# Editing a minibinder against a Spirochaeta PilZ domain protein

The starting design was a 70-residue minibinder that laid two helices against its target, a PilZ domain-containing protein from Spirochaeta thermophila. All structures and binding changes here came from a computational model judging predicted interfaces, not from measurement.

Target sequence: MSEEARVADGRERRRFPRVSLELKVGYELAHWKEDDPAAVHHPVYVRTRDVSLGGVGLADVIHIDRHAFHQLLTGKRKVRLEIHLPGREEPLYCFARLVWGHEPEGDVVRRAGFAFIDVSPLFFHELSSFIEAHLSGKASHGERQGSGE

Starting binder: QSEVERRMPRFKDFFEKRLARLEARRERAEEAGDEEEAERLEEEKRLLEKSKELMMRIFERALREEEAEQ

Here is the predicted structure of the unmutated complex.
């Protein structure tokens, strides 16, 4: 196949349906020994293409050099995610691992999927509440601005 | 059988396993006499149960949207 160099698609491992949702996300490389996803760092910001309760699909220009990409792909590194939910002052923080991605072009990856690592019940509650409200507003609202988003 | 019903067991299994782990931790905290930890874990269980309920609604809606997109 002409695309053998591409990372395998991770869709078959998903437990959670994906929702088309554009969120602002900060990402940053992390070492596996790090255990505080909320520690102050200098993340790079991108937007999601889709979100699930198990992970996010990042799109557009993702700045990850080829060496870092291979470390993520082989599971030697993880990322810190800073997930901004409209309507919340504080972002959600977590670590995540790369599960799929397009091959880098220089220091840029066009799409990549990340799965959350060891997130708390509070994280699940906040994210699920946001997604549910988004879907409810989309289905019932249509053309009016929602409840403060 | 609907698509939602076919995939629902995986959702339930995911949450049931996590809830069981929290319950085991809560029981250990009670046996150790750590009432604050036991109460904290009970609250985490409650949050996860609420997340399960919300996720079942999200799952159903997302599957219906996938079917509508054809």
């Amino acid at each position: 196949m002409s695309e053998e160099a591409r990372v395998a698609d991770g869709r078959e491992r998903r437990r959670f349906p994906r929702v088309s949702l554009e969120l602002k996300v900060g990402y940053e490389l992390a070492h596996w020994k790090e255990d505080d996803p909320a520690a102050v760092h200098h993340p790079v910001y991108v937007r999601t293409r889709d979100v699930s309760l198990g992970g996010v699909g990042l799109a557009d220009v993702i700045h990850i050099d080829r060496h870092a990409f291979h470390q993520l792909l082989t599971g030697k590194r993880k990322v810190r995610l800073e997930i901004h939910l409209p309507g919340r002052e504080e972002p959600l923080y977590c670590f995540a691992r790369l599960v799929w991605g397009h091959e880098p072009e220089g220091d840029v990856v066009r799409r990549a999927g990340f799965a959350f690592i060891d997130v708390s019940p509070l994280f699940f509650h906040e994210l699920s509440s946001f997604i549910e409200a988004h879907l409810s507003g989309k289905a019932s609202h249509g053309e009016r601005q929602g409840s403060g988003e | 059988q609907s698509e939602v019903e076919r995939r629902m067991p995986r959702f339930k299994d995911f949450f049931e396993k996590r809830l069981a782990r929290l319950e085991a931790r809560r029981e250990r905290a009670e046996e150790a006499g750590d009432e604050e930890e036991a109460e904290r874990l009970e609250e985490e269980k409650r949050l996860l149960e609420k997340s399960k309920e919300l996720m079942m609604r999200i799952f159903e809606r997302a599957l219906r949207e996938e079917e509508a997109e054809q």

The binder's second helix ran along the target's helical surface from Pro121 to Ser136, with binder Arg57 and Arg61 forming salt bridges to target Glu132. On the first helix, Phe11 and Phe14 met a target loop around Arg15 and Phe16. Each mutant was compared with the parent sequence, meaning the best design at that point.

## 1. Leu47Lys

Binder Leu47, on the second helix, rested against target Pro121, Leu122 and His125. Replacing it with lysine was predicted to be damaging, and the edit was dropped. The mutant could not be placed reliably on the target, perhaps because a charged side chain is costly to bury beside proline and leucine.

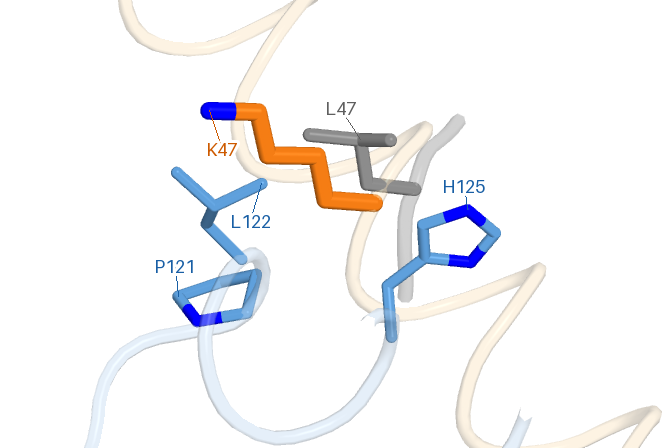
Leu47Lys laid onto the parent's pose near target Pro121, Leu122 and His125, with the old side chain gray, the new one orange and target residues blue. Throughout, dashed lines are the polar contacts of just the one model drawn; the text counts only contacts that most of the models share.

## 2. Ser51Gly

Binder Ser51 touched target Phe124 and hydrogen-bonded to the backbone of His125. Predicted affinity was higher with glycine, and this mutant became the parent sequence. Gly51 only grazed target Phe124, His125 and Ser128, while nearby contacts shifted, with binder Ile58 replacing Ala62 against target Pro17. Removing the side chain may have let the helices settle together more comfortably.

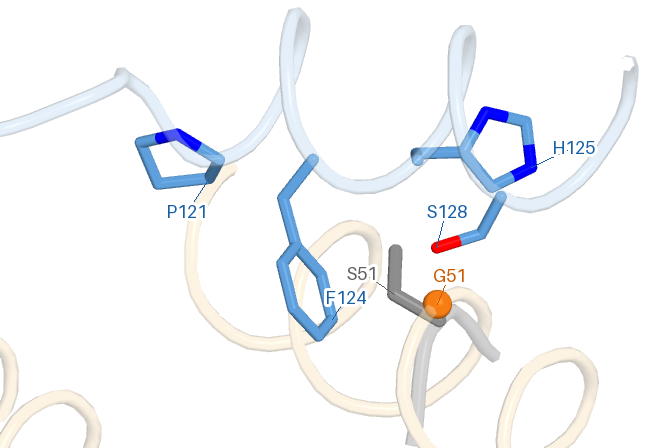
Ser51Gly beside target Pro121, Phe124, His125 and Ser128.

## 3. Arg10Gln

On the binder's first helix, Arg10 lay against target Arg15. Glutamine gave lower predicted affinity, so arginine stayed. No dependable pose emerged to explain the loss. Removing a positive charge from beside another was evidently not enough to help.

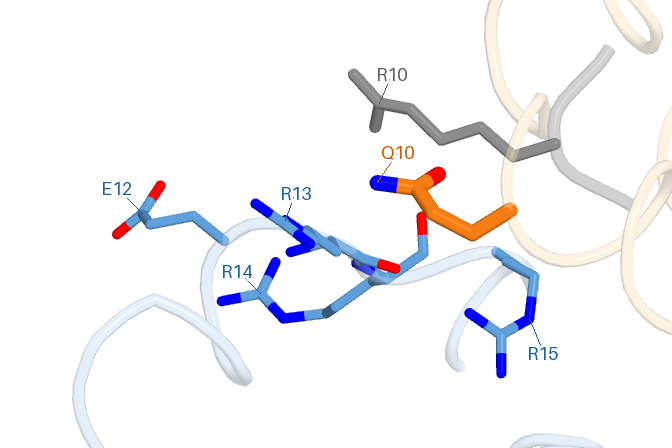
Arg10Gln laid onto the parent's pose near target Glu12, Arg13, Arg14 and Arg15.

## 4. Gly51Asn

Binder Gly51 sat just within reach of target Phe124, His125 and Ser128. Asparagine was predicted to be severely damaging, and glycine was retained. The model found no convincing arrangement for the complex, consistent with a gap too narrow to take a side chain easily.

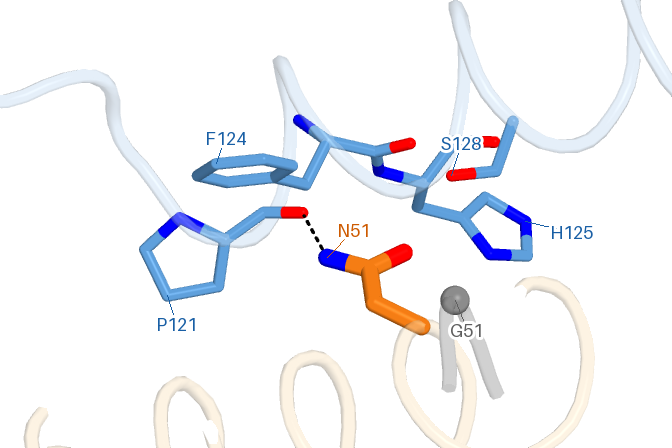
Gly51Asn with target Pro121, Phe124, His125 and Ser128.

## 5. Arg7Gln

Binder Arg7 touched target Arg15 and held its positive charge near Arg14. The edit to glutamine was predicted to be advantageous and was carried forward. Gln7 lay along target Arg14, Arg15 and Phe16 and hydrogen-bonded to the Phe16 backbone. A neutral amide probably eased repulsion while giving the loop a polar partner.

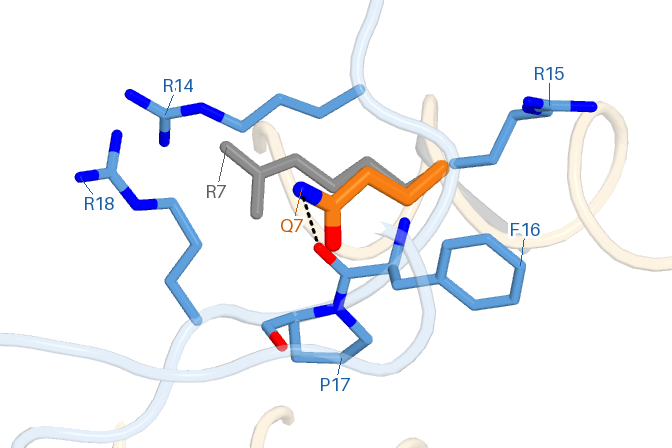
Arg7Gln along the target loop from Arg14 to Arg18.

## 6. Arg18Glu

Binder Arg18 donated a hydrogen bond to the backbone of target Val119. With glutamate, predicted affinity was lower, and the parent sequence stood. Glu18 made no lasting contact with the target. A carboxylate cannot donate to a backbone carbonyl, which may explain the loss, although contacts also shifted elsewhere.

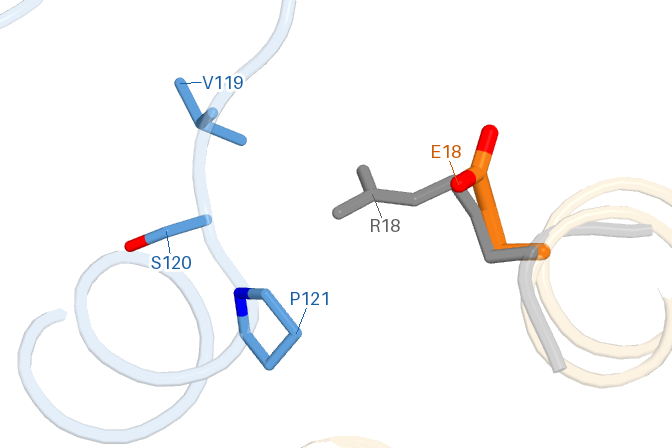
Arg18Glu near target Val119, Ser120 and Pro121.

## 7. Leu47His

Binder Leu47 still covered target Pro121, Leu122 and His125. Histidine brought higher predicted affinity and entered the parent sequence. His47 kept those neighbors and added a hydrogen bond to His125, while binder Arg61 gained one to target Ser136. The ring seemed to preserve packing where lysine had not, though the contacts left open whether either new bond caused the gain.

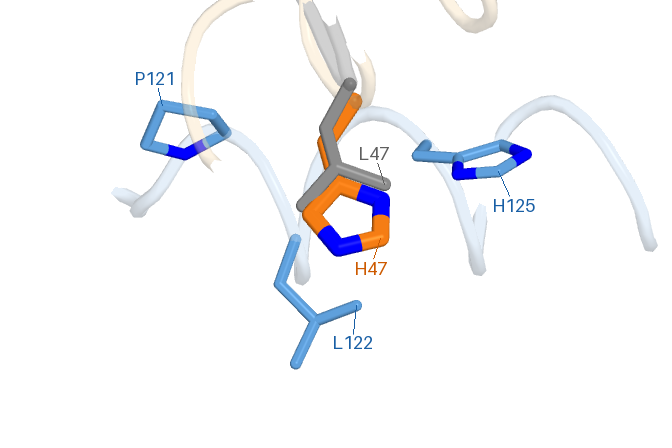
Leu47His against target Pro121, Leu122 and His125.

## 8. Glu3Ile

Near the binder's amino terminus, Glu3 made only glancing contact with target Arg14. Predicted affinity was much lower with isoleucine, which was discarded. Ile3 did rest against Arg14, but binder Arg10 lost its hydrogen bond to that residue's backbone. Glutamate's attraction to the arginine-rich loop may have mattered more than close packing.

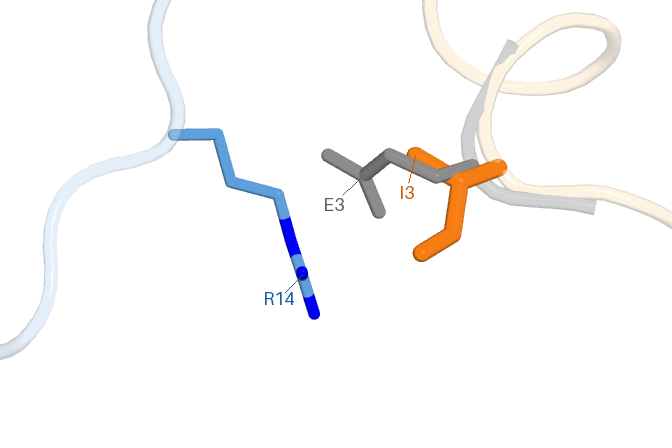
Glu3Ile near target Arg14, with the parent laid onto the mutant's pose.

## 9. Glu44Lys

Binder Glu44 leaned on target Pro121. Reversing its charge with lysine was predicted to be damaging, so glutamate remained. Lys44 touched the same proline, and the contacts therefore offered no explanation.

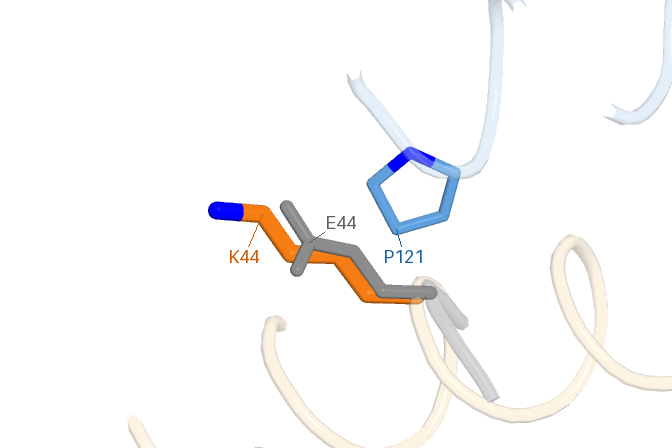
Glu44Lys beside target Pro121.

## 10. Phe59Gln

The ring of binder Phe59 lay against target Pro17. The glutamine mutant had lower predicted affinity and was set aside. Gln59 still reached Pro17 and added a hydrogen bond to the backbone of target Arg15, but binder Phe11 lost contact with target Phe124. The polar bond apparently did not repay the lost aromatic packing.

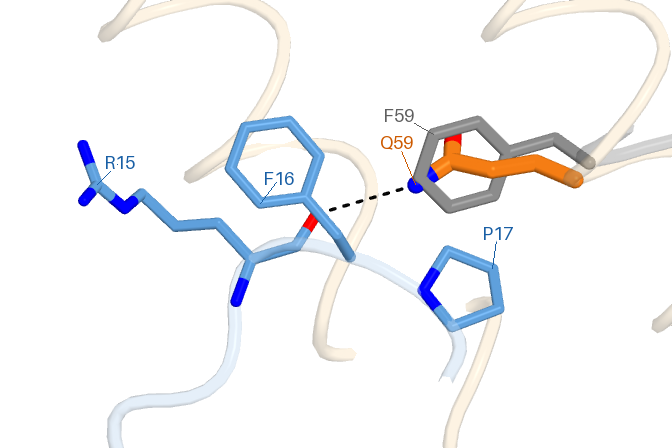
Phe59Gln with target Arg15, Phe16 and Pro17.

## 11. Leu54His

Binder Leu54 faced a polar patch formed by target Ser128, Ser129 and Glu132. Histidine was predicted to be advantageous here and was kept. His54 stayed against both serines and hydrogen-bonded to Glu132, while binder Arg57 regained its salt bridge to that glutamate. A polar ring probably suited this surface better than a hydrocarbon.

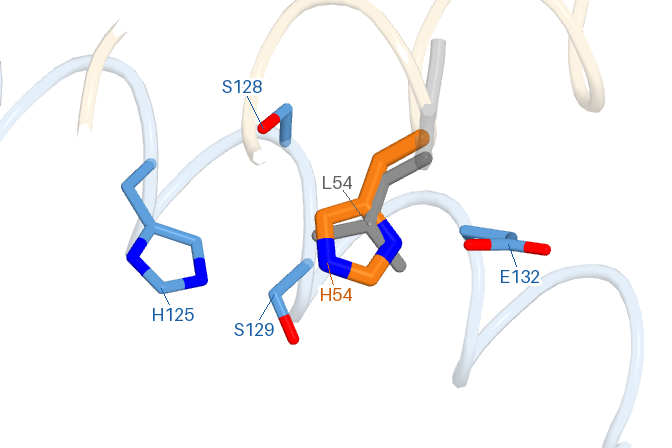
Leu54His facing target His125, Ser128, Ser129 and Glu132.

## 12. Glu65Ala

Binder Glu65, late in the second helix, had no persistent partner on the target. Alanine was predicted to be tolerated, with essentially no change, and the parent sequence was retained. Ala65 likewise stayed clear of the target. Binder Gln7 lost its contact with target Arg14 at no evident cost.

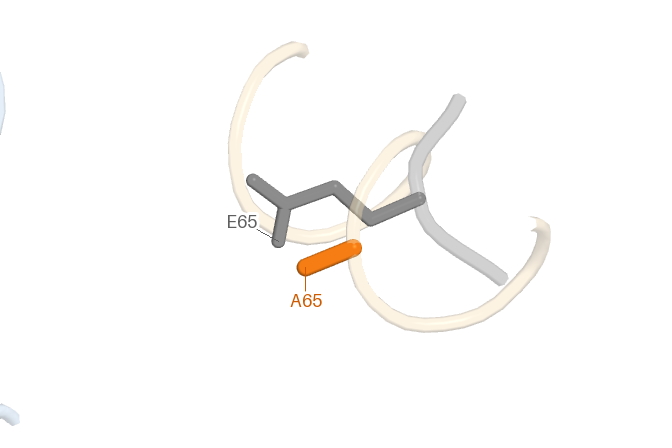
Glu65Ala, with no target residue near enough to draw.

## 13. Gly51Ser

This edit restored the original serine at binder position 51, where glycine brushed target Phe124, His125 and Ser128. Predicted affinity was far lower, and glycine stayed. The mutant had no reliable pose. Together with the asparagine result, this suggested that even a small side chain hindered the approach of the helices.

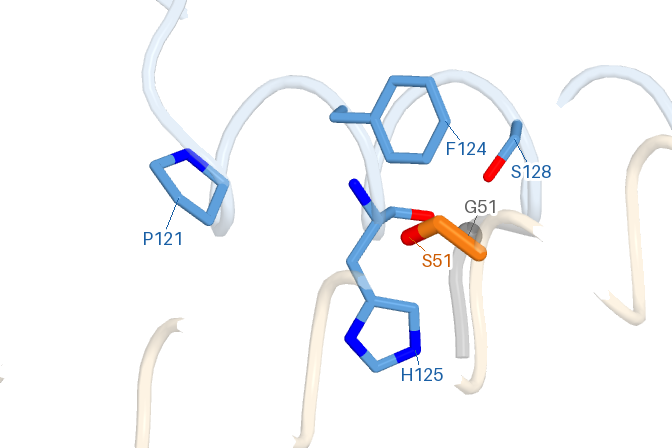
Gly51Ser laid onto the parent's pose near target Phe124, His125 and Ser128.

## 14. Glu3Leu

Binder Glu3 lay at the fringe of target Arg11 and Arg14. Leucine was predicted to be strongly damaging and was not adopted. The complex could not be modelled with confidence. Both hydrophobic replacements had now fared badly, supporting the inference that negative charge was useful near these arginines.

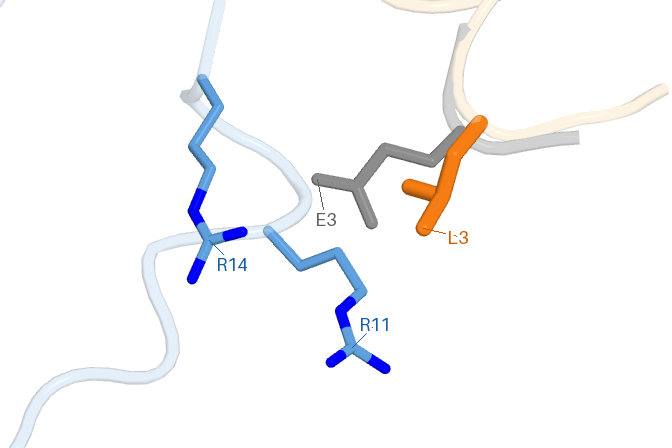
Glu3Leu laid onto the parent's pose near target Arg11 and Arg14.

## 15. Arg10Ser

Binder Arg10 now hydrogen-bonded to the backbones of target Glu12 and Arg14 and touched Arg13 and Arg15. Serine left predicted affinity about level, so the parent sequence was unchanged. Ser10 touched Arg15 and hydrogen-bonded to it, possibly offsetting the lost contacts. Arginine thus appeared replaceable, although glutamine had been unfavorable in an earlier parent sequence.

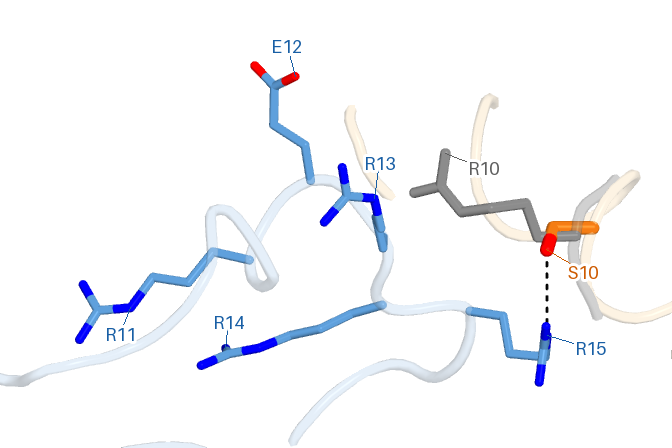
Arg10Ser along the target stretch from Arg11 to Arg15.

## 16. Leu22Ala

Binder Leu22, on the first helix, scarcely reached target Pro121. Shortening it to alanine gave much lower predicted affinity, and leucine was kept. No trustworthy pose was obtained. So faint a contact hardly explained the loss; leucine may instead have braced the binder's helices against each other.

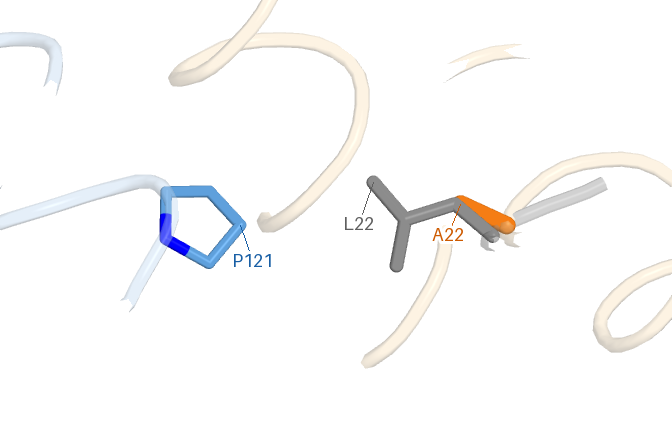
Leu22Ala laid onto the parent's pose near target Pro121.

## 17. His47Leu

Binder His47 contacted target Pro121, Leu122 and His125, with a hydrogen bond to the last. A return to leucine was predicted to be tolerated but offered no clear gain, so histidine remained. Leu47 kept the packing without the bond. Histidine's earlier advantage was not reproduced in this background, suggesting that covering the patch was the main requirement.

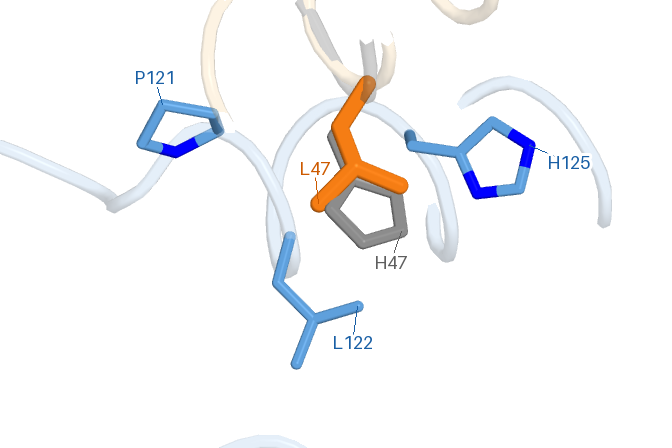
His47Leu against target Pro121, Leu122 and His125.

## 18. Glu39Arg

Binder Glu39, on the second helix, made no stable contact with the target. Predicted affinity was higher with arginine, and the mutant became the parent sequence. Arg39 had no steady partner either. Elsewhere, the hydrogen bond from binder Gln7 moved from the backbone of target Phe16 to that of Arg15, binder Phe11 gained contact with target Arg14, and binder Arg10 lost some of its hold on the loop. The benefit was presumably indirect, and these shifts did not clearly explain it.

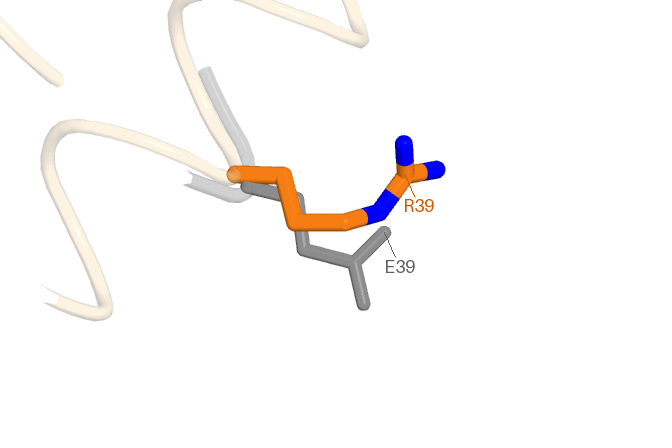
Glu39Arg, with no target residue within drawing range.

## 19. Ile58Tyr

Binder Ile58 nestled among target Leu53, Ser128, Ile131, Glu132 and Leu135. Tyrosine was predicted to be highly damaging and was rejected. The model could not settle on a pose, probably because the long ring and its hydroxyl fitted poorly in this snug, largely nonpolar site.

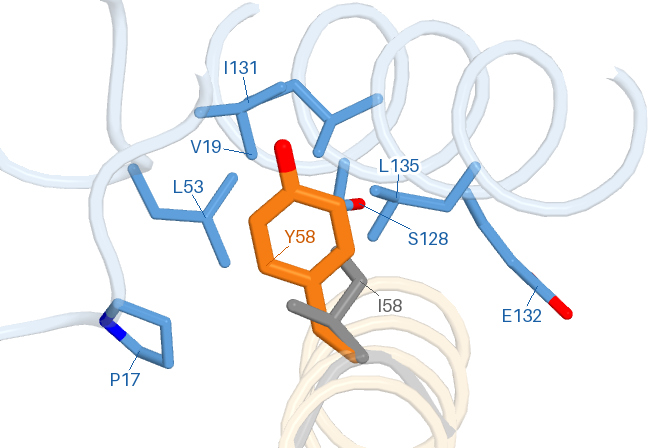
Ile58Tyr laid onto the parent's pose among target Leu53, Ser128, Ile131, Glu132 and Leu135.

## The resulting design

The best design carried Arg7Gln, Glu39Arg, Leu47His, Ser51Gly and Leu54His, and its predicted affinity was much higher than that of the starting design.

Final binder: QSEVERQMPRFKDFFEKRLARLEARRERAEEAGDEEEARRLEEEKRHLEKGKEHMMRIFERALREEEAEQ

Its interface was modelled with confidence. Binder Gln7, Phe11 and Phe14 met the target's arginine-rich loop, while the second helix followed the target from Pro121 to Ser136.

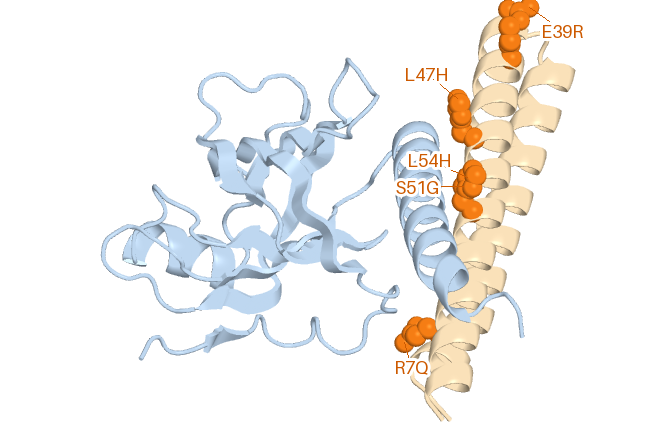
The whole final complex, with the target pale blue, the binder pale orange and side chains that differ from the start as orange spheres.

## What this target wants from a binder

The predictions favored a closely fitted helix with glycine at binder position 51, opposite target Phe124 and His125, and histidine or leucine at 47 to cover target Pro121 and Leu122. Nonpolar packing came from binder Ile58 against target Leu53, Ile131 and Leu135, and from the aromatic ring of binder Phe59 on target Pro17. Binder Phe15, Leu48 and Met55 gathered around target Phe124, though none was edited.

Polar surfaces favored matching partners: binder His54 and Arg57 for target Glu132, and a neutral Gln7 and an acidic Glu3 for the basic loop. The predictions also preferred binder Arg18, Leu22, Arg39 and Glu44 to the alternatives tried, even where direct contact was faint or absent.

The changes to avoid, according to these predictions, were a side chain at binder position 51, tyrosine's bulk at 58, hydrophobic residues at 3 and truncation at 22. Lysine at 44 or 47, glutamate at 18 and glutamine at 10 or 59 carried smaller but clear predicted costs.